Biochemist: The target is an NTF2 domain-containing protein from Aphidomorpha.

Its sequence is: MNDNLENEELTVLKFVQDFFNSYDKNRHILHTLFPEDGTFVVLGNRMVGHSSIQQAMLTMATTTHQLFSIDINSLDMRMPEKVSMYQVLCAGDVEFGSDAQIHGFTATLLVYFQRPNVLNVVSFDERCQWPKLS

The starting minibinder is: MEELEKKLEKILEDLPEEDRTGLYYATLNMMAYGSYGGKKDGTVEERVERLKQDFSSVSDEIIEKLKEVAEEYEASQ

Modelled complex:
């Protein structure tokens, strides 16, 4: 029985939802959800580290994400005791406030989980599509 | 029973939601990595000071309570 893994996945799920909520509504502190050497990629622009991520979030247009799917997969990696890594795949729509257009998006998160409840985003990569035409 | 999580939730419950979520995760990371943001280990006081810099609108009373939780956690390791 894998009760620990199921509880961890629920915790990761909540963290990912909180991440996007912060991205949309508290972006000035989003960088605090990454480790110091974390990476944030959006629309092909790569930011590394807290200062770079914080600066990027302050200059980007406002966003509203709607998540349609969140797929959580534990990674089979050799990690220190009490540490797990998760790959999280997200898909949905994002609206940019200044553009008033809705874009399909996909995002991949590499989530670090250290028991009991330490979580951070090691890597975040978001890609957006042209506005829906069909 | 996750006693640490419940202590943190209680300390943070009176904060506006916009500060509550970020501070919750940042505090847990501060306890695990030895410094907020993944830098090298420091004393709890040094790590809490870094935390205060990113959450400057949060009262010193709340920050002190988070420091107490972090000290308790470190002692239990």
């Amino acid at each position: 029985m894998n009760d620990n893994l199921e509880n961890e996945e629920l915790t990761v799920l909540k963290f990912v939802q909180d991440f996007f909520n912060s991205y949309d509504k508290n972006r000035h502190i989003l960088h605090t959800l990454f480790p110091e050497d974390g990476t944030f990629v959006v629309l092909g622009n790569r930011m590394v580290g807290h200062s770079s991520i914080q600066q990027a979030m302050l200059t980007m247009a406002t966003t509203t994400h709607q998540l349609f799917s969140i797929d959580i997969n534990s990674l089979d990696m050799r990690m220190p005791e009490k540490v797990s890594m998760y790959q999280v795949l997200c898909a949905g729509d994002v609206e940019f406030g200044s553009d008033a257009q809705i874009h399909g998006f996909t995002a991949t998160l590499l989530v670090y989980f250290q028991r009991p409840n330490v979580l951070n985003v090691v890597s975040f990569d978001e890609r957006c599509q042209w506005p829906k035409l069909s | 029973m996750e006693e640490l999580e419940k202590k943190l939730e209680k300390i943070l419950e009176d904060l506006p939601e916009e500060d509550r979520t970020g501070l919750y995760y940042a505090t847990l990371n501060m306890m695990a990595y030895g410094s907020y943001g993944g830098k090298k280990d420091g004393t709890v006081e040094e790590r809490v000071e870094r935390l205060k810099q990113d959450f400057s609108s949060v009262s010193d009373e709340i920050i002190e309570k988070l420091k107490e939780v972090a000290e308790e956690y470190e002692a239990s390791q």

Structural biologist: All the structures and binding effects we discuss are computed predictions, not measurements.

Biochemist: What does changing binder aspartate 54 to lysine, in helix 3, do?

Structural biologist: The variant ranks lower than the start, which remains our template. The edit reverses a charge, but neither design is placed reliably on the target, so contacts cannot explain the difference.

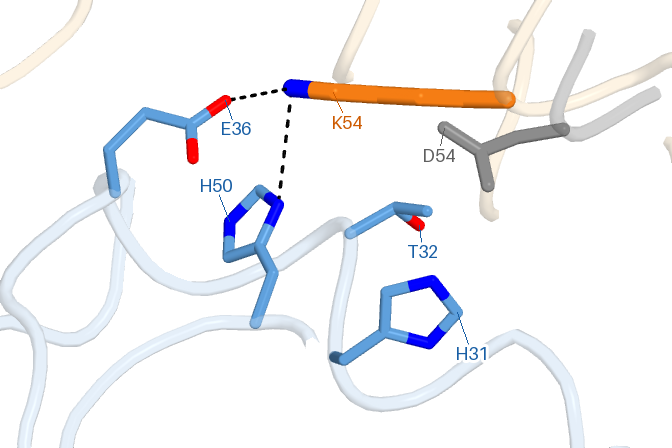
Aspartate 54 to lysine, with the old side chain gray, the new one orange, and target His31, Thr32, Glu36 and His50 blue. Here and below, any dashes link polar atoms that lie close in one sampled model; the text goes by what most predictions agree on, which may be fewer bonds.

Biochemist: And tyrosine 33 to phenylalanine, in helix 2?

Structural biologist: That is favored by the calculation and becomes the template. The binder now has a well-defined placement, with Phe33 against the target's strand residues Tyr112 and Val118. Only a hydroxyl is removed, which suggests that this patch prefers a nonpolar ring.

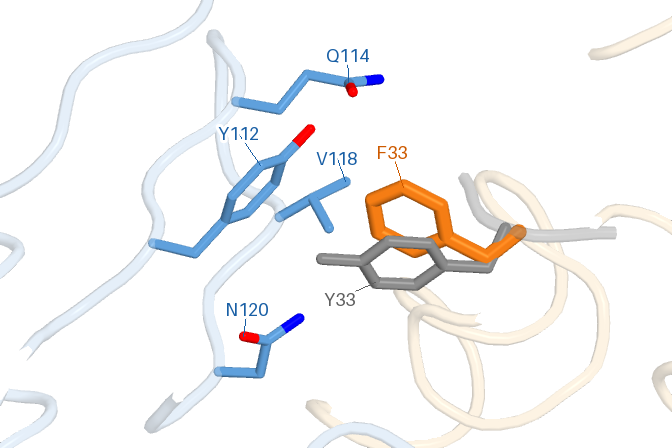
Tyrosine 33 to phenylalanine, beside target Tyr112, Gln114, Val118 and Asn120.

Biochemist: What about glycine 37 to alanine, in the loop after helix 2?

Structural biologist: It is predicted to diminish binding greatly. Gly37 only grazes target Pro35 and Asn120, yet with alanine the binder's placement becomes uncertain. The loop may need a backbone shape that glycine adopts more easily.

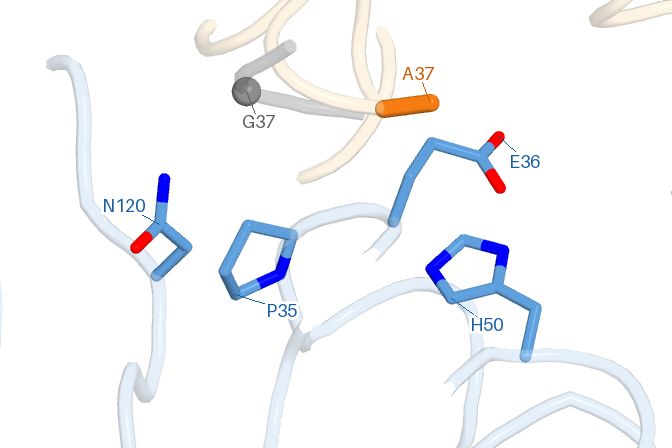
Glycine 37 to alanine, overlaid on the template's pose near target Pro35, Glu36 and Asn120.

Biochemist: How does phenylalanine 55 to asparagine fare, in the loop after helix 3?

Structural biologist: It ranks far lower. Phe55 rests against Ile29 and Thr32 on a target helix, while the variant has no dependable docking. A small polar amide probably cannot cover that surface as the ring does.

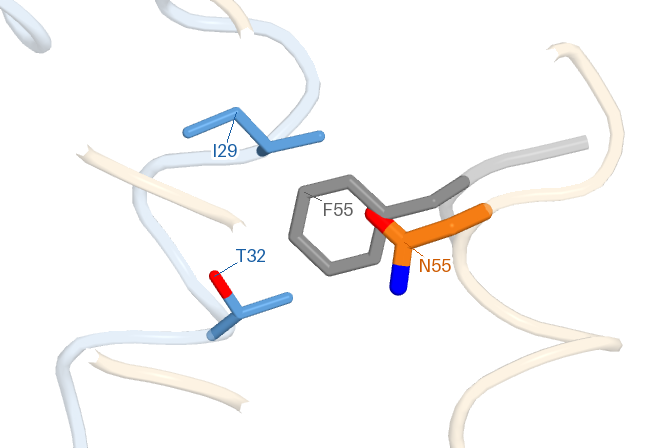
Phenylalanine 55 to asparagine, overlaid on the template's pose beside target Ile29 and Thr32.

Biochemist: And phenylalanine 55 to methionine?

Structural biologist: The calculation strongly disfavors it too. Methionine is hydrophobic, but no clear arrangement replaces the ring's packing on target Ile29 and Thr32. Shape and rigidity seem to matter as well as nonpolar character.

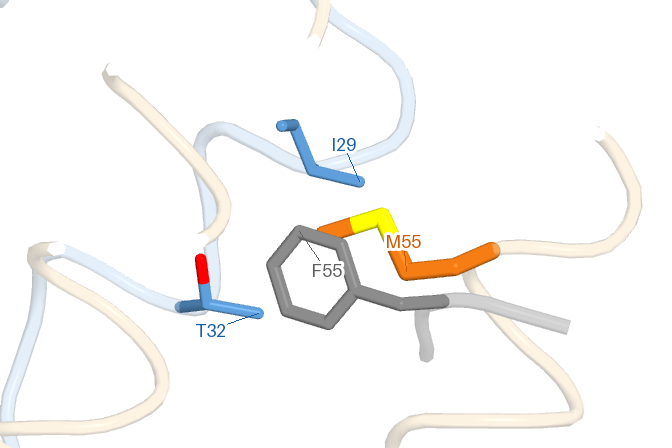
Phenylalanine 55 to methionine, with target Ile29 and Thr32.

Biochemist: Suppose asparagine 29 to arginine, in helix 2, comes with phenylalanine 55 to isoleucine?

Structural biologist: That gives a much poorer predicted binder, with no reliable placement. Binder Asn29 hydrogen-bonds to target Asn120 and the backbone of target Leu119. Arginine may be too long for that geometry, and isoleucine removes the ring from target Ile29 and Thr32, but their effects cannot be separated.

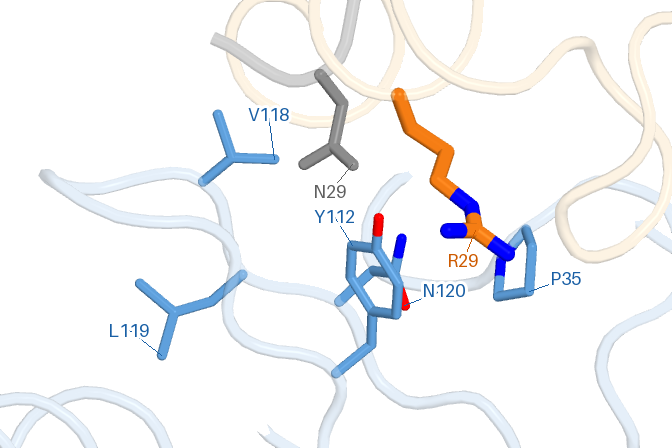
Asparagine 29 to arginine, near target Tyr112, Val118, Leu119 and Asn120.

Biochemist: What happens with glycine 22 to valine, in helix 2?

Structural biologist: It is predicted to boost binding greatly, and joins Phe33 in the template. Where glycine only brushes target Ile29, valine nestles against target Ile29 and Leu33, plausibly filling a hydrophobic gap. Elsewhere, binder Asp19 gains a hydrogen bond to target Asn26, while binder Ser35 loses its packing on target Glu36, and binder Tyr36 its packing on target Thr32 and His50.

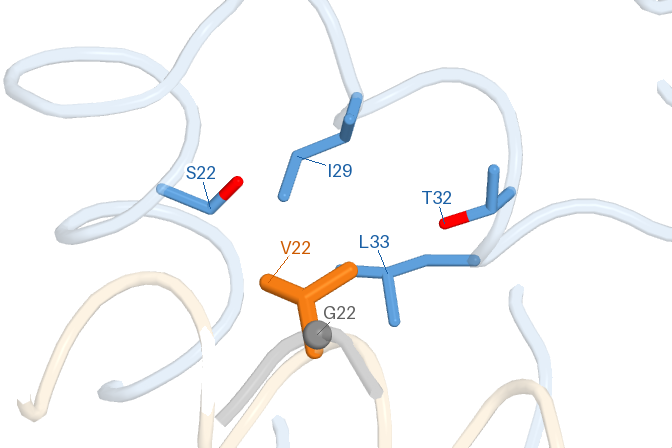
Glycine 22 to valine, among target Ser22, Ile29, Thr32 and Leu33.

Biochemist: One helical turn along, what about alanine 26 to asparagine?

Structural biologist: The variant ranks far below the template. Ala26 lightly touches target Thr32, and with asparagine the docking becomes uncertain. There may be too little room for a larger, polar group.

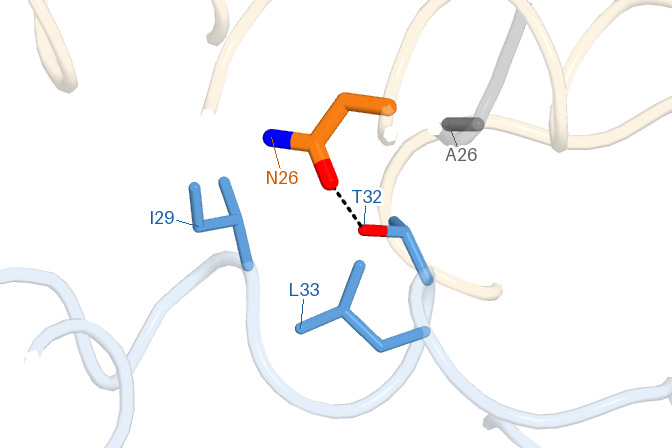
Alanine 26 to asparagine, with target Ile29, Thr32 and Leu33.

Biochemist: What does phenylalanine 55 to tyrosine do?

Structural biologist: It is heavily disfavored by the calculation. The ring still lies against target Ile29, but packing on target Thr32 gives way to a hydrogen bond, and binder Asp19 loses its bond to target Asn26. Accommodating the hydroxyl may cost more than its hydrogen bond returns.

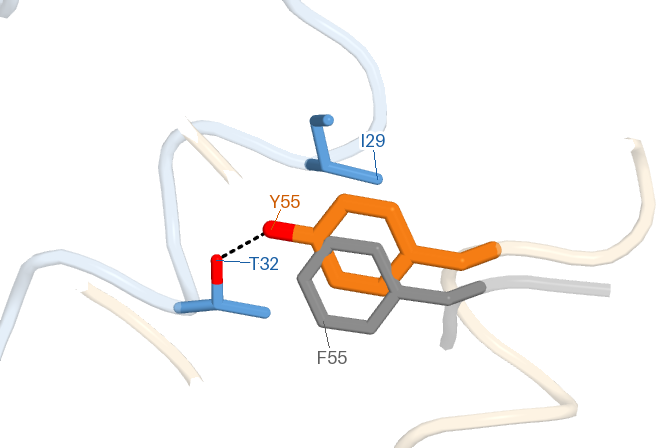
Phenylalanine 55 to tyrosine, beside target Ile29 and Thr32.

Biochemist: And tyrosine 25 to isoleucine, in helix 2?

Structural biologist: Predicted binding diminishes sharply. Tyr25 lies against target Phe15, Asp18 and Leu33 and hydrogen-bonds to that aspartate, whereas the variant finds no convincing placement. Isoleucine lacks both the reach and the hydroxyl, and either could matter.

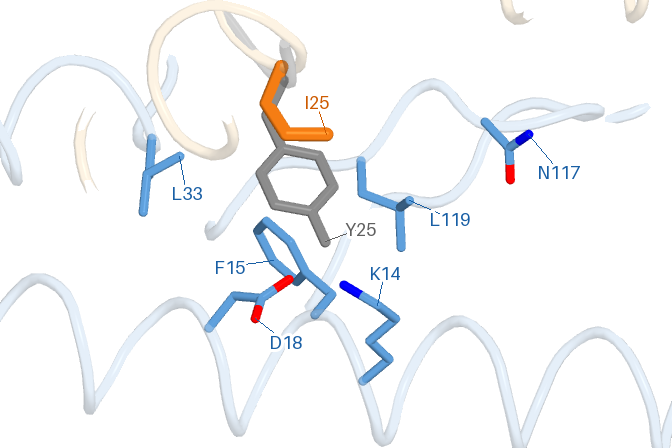
Tyrosine 25 to isoleucine, overlaid on the template's pose near target Phe15, Asp18, Leu33 and Leu119.

Biochemist: With Val22 present, what if we return phenylalanine 33 to tyrosine?

Structural biologist: That ranks far lower. The residue trades packing on target Tyr112 for a hydrogen bond to target Asn120. This agrees with the earlier comparison, and suggests that the hydroxyl draws the ring away from a more useful nonpolar contact.

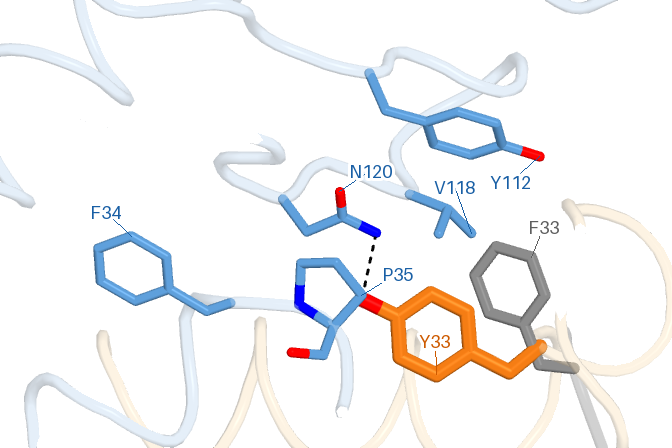
Phenylalanine 33 to tyrosine, near target Tyr112, Val118 and Asn120.

Biochemist: How about glycine 37 to asparagine?

Structural biologist: It is a much poorer predicted binder. In this template Gly37 grazes target Glu36, while asparagine makes no lasting target contact. Binder Tyr36 now leans on target Tyr112, and binder Asp41 comes near the similarly negative target Glu36. As with alanine, adding a side chain may reshape the loop.

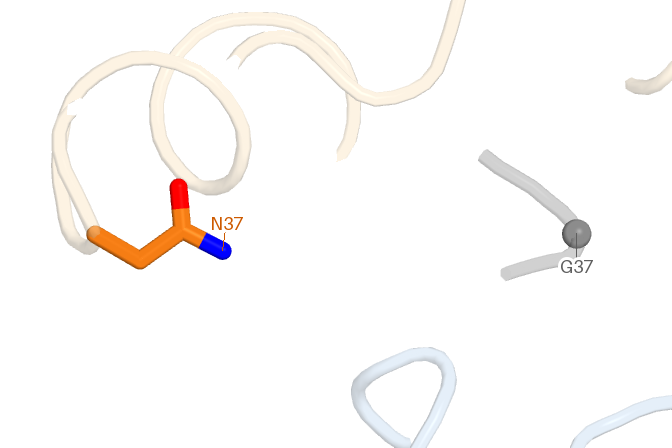
Glycine 37 to asparagine, with the template binder overlaid on the variant's pose.

Biochemist: What about tyrosine 25 to glutamate together with leucine 28 to glutamate, both in helix 2?

Structural biologist: The calculation strongly disfavors the pair, and the docking is unresolved. The edits remove the ring that meets target Phe15, Asp18 and Leu33, and the leucine that meets target Asn117. Glutamate at 25 might also repel that aspartate, but neither edit is isolated.

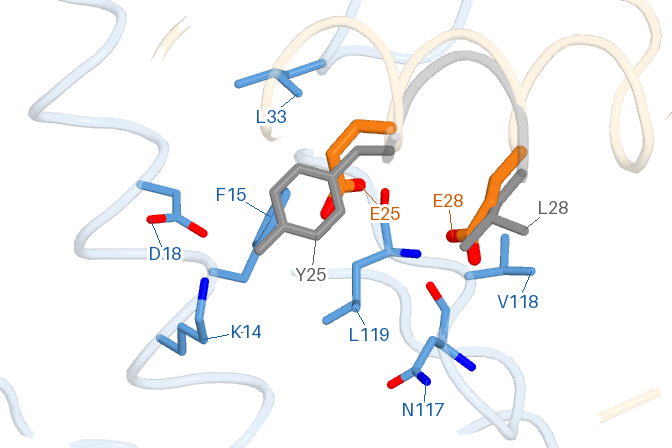
Tyrosine 25 to glutamate and leucine 28 to glutamate, overlaid on the template's pose near target Phe15, Asp18, Leu33 and Asn117.

Biochemist: And aspartate 19 to phenylalanine, early in helix 2?

Structural biologist: It ranks lower. A hydrogen bond to Asn26, in a target loop, is exchanged for packing on target Ile29. The polar link is apparently worth more, perhaps because binder Val22 and Phe55 already cover that isoleucine.

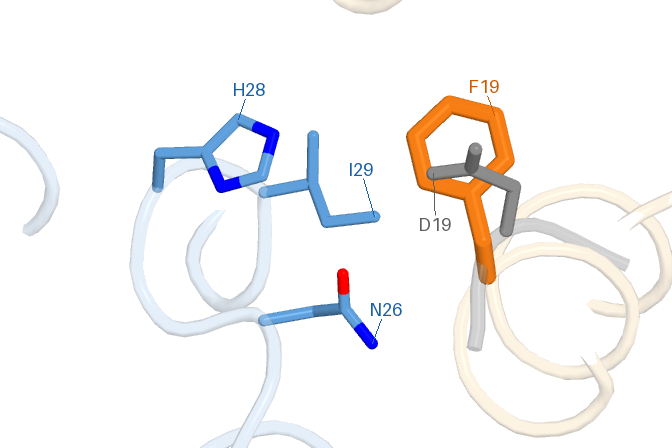
Aspartate 19 to phenylalanine, with target Asn26, His28 and Ile29.

Biochemist: What does alanine 26 to serine do?

Structural biologist: It is predicted to diminish binding greatly. Serine presses on target Thr32, which alanine only skims, and binder Asn29, Phe33 and Tyr36 gain packing on target Asn120, Pro35 and Tyr112, respectively. Those gains do not explain the result. Together with the asparagine variant, it suggests that polar groups are costly here.

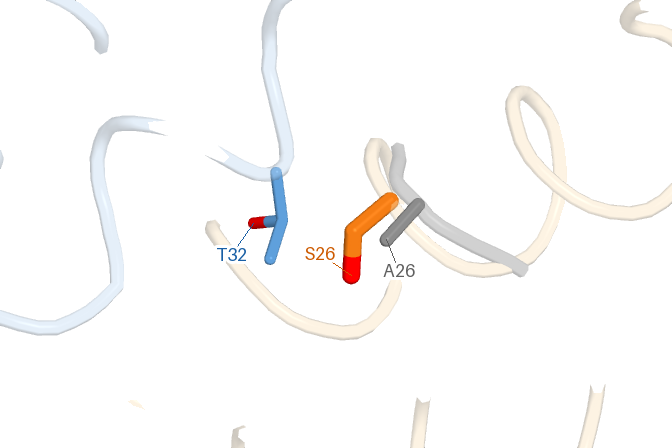
Alanine 26 to serine, beside target Thr32.

Biochemist: How do glutamate 18 to valine and tyrosine 24 to phenylalanine fare together, in helix 2?

Structural biologist: The variant ranks higher, and both edits enter the template. Binder Val18 keeps the glutamate's contact with target Asn26 and adds target Ser22. Binder Phe24 settles against target Asn117, which the tyrosine hardly reaches. Binder Glu2 also meets target Pro116, although binder Glu17 approaches the like charge of target Asp18. Closer packing may explain the gain, but neither edit can take the credit alone.

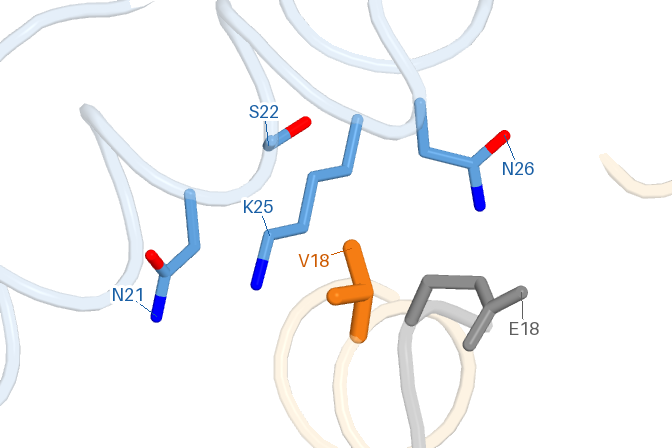
Glutamate 18 to valine, near target Asn21, Ser22, Lys25 and Asn26.

Biochemist: What about tyrosine 36 to glycine, in the loop after helix 2?

Structural biologist: That is a poorer predicted binder. Tyr36 only brushes target Thr32 and Glu36, and glycine holds no steady contact. The backbone of binder Gly37 loses a hydrogen bond to target Glu36, while binder Glu2 and Glu17 move away from target Pro116 and Asp18, respectively. The tyrosine may help by steadying the loop.

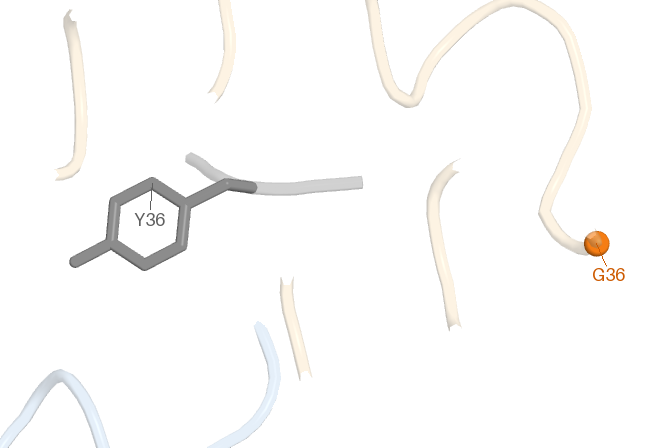
Tyrosine 36 to glycine, with the template binder overlaid on the variant's pose.

Biochemist: And leucine 28 to lysine?

Structural biologist: It is disfavored by the calculation. Leucine's packing on target Asn117 becomes a hydrogen bond to that residue's backbone. Binder Glu2 and Glu5 lose contact with target Pro116, and binder Glu17 leaves target Asp18. The new bond and relief of a like-charge pairing seem not to repay the lost packing.

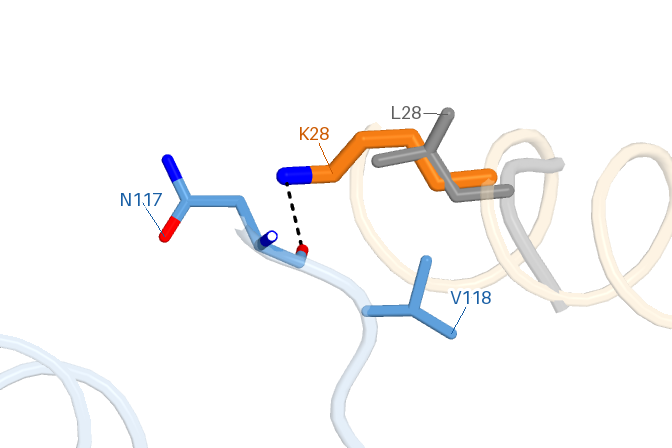
Leucine 28 to lysine, beside target Asn117 and Val118.

Biochemist: Which design ranks highest overall?

Structural biologist: The one combining glutamate 18 to valine, glycine 22 to valine, tyrosine 24 to phenylalanine and tyrosine 33 to phenylalanine. It is a far better predicted binder than the start, with a confidently modelled interface.

Its sequence is: MEELEKKLEKILEDLPEVDRTVLFYATLNMMAFGSYGGKKDGTVEERVERLKQDFSSVSDEIIEKLKEVAEEYEASQ

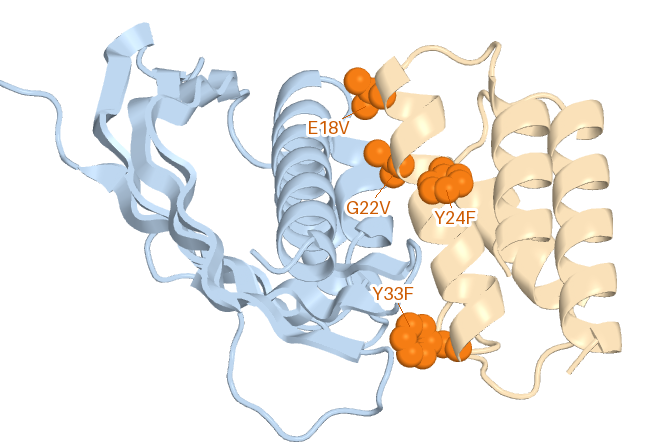
The whole final complex, with the target pale blue, the binder pale orange and side chains that differ from the start as orange spheres.

Biochemist: So what does this target want from a binder?

Structural biologist: The predictions favor an interface carried mainly by binder helix 2. Facing the target's helices, they favor a compact hydrophobic valine at 22 against target Ile29 and Leu33, and a small nonpolar alanine at 26. Tyrosine suits position 25, where it packs against target Phe15, Leu33 and Leu119 and hydrogen-bonds to target Asp18. Phenylalanine is preferred at 33, against target Tyr112, and at loop position 55, against target Ile29 and Thr32.

Around these, they favor binder Asp19 bonding to target Asn26, binder Leu28 against target Asn117, and a binder loop that keeps Tyr36 and Gly37 and offers its backbone to target Glu36. Binder Val18, Phe24 and the hydrogen-bonding Asn29 also fit, though their ranking evidence comes only from paired edits.

The predictions argue against polar groups at 26, a side chain at 37, replacing the rings at 25 or 55, and adding a hydroxyl at 33 or 55. At 28, 33 and 55 alike, a new hydrogen bond ranks lower than the packing it displaces.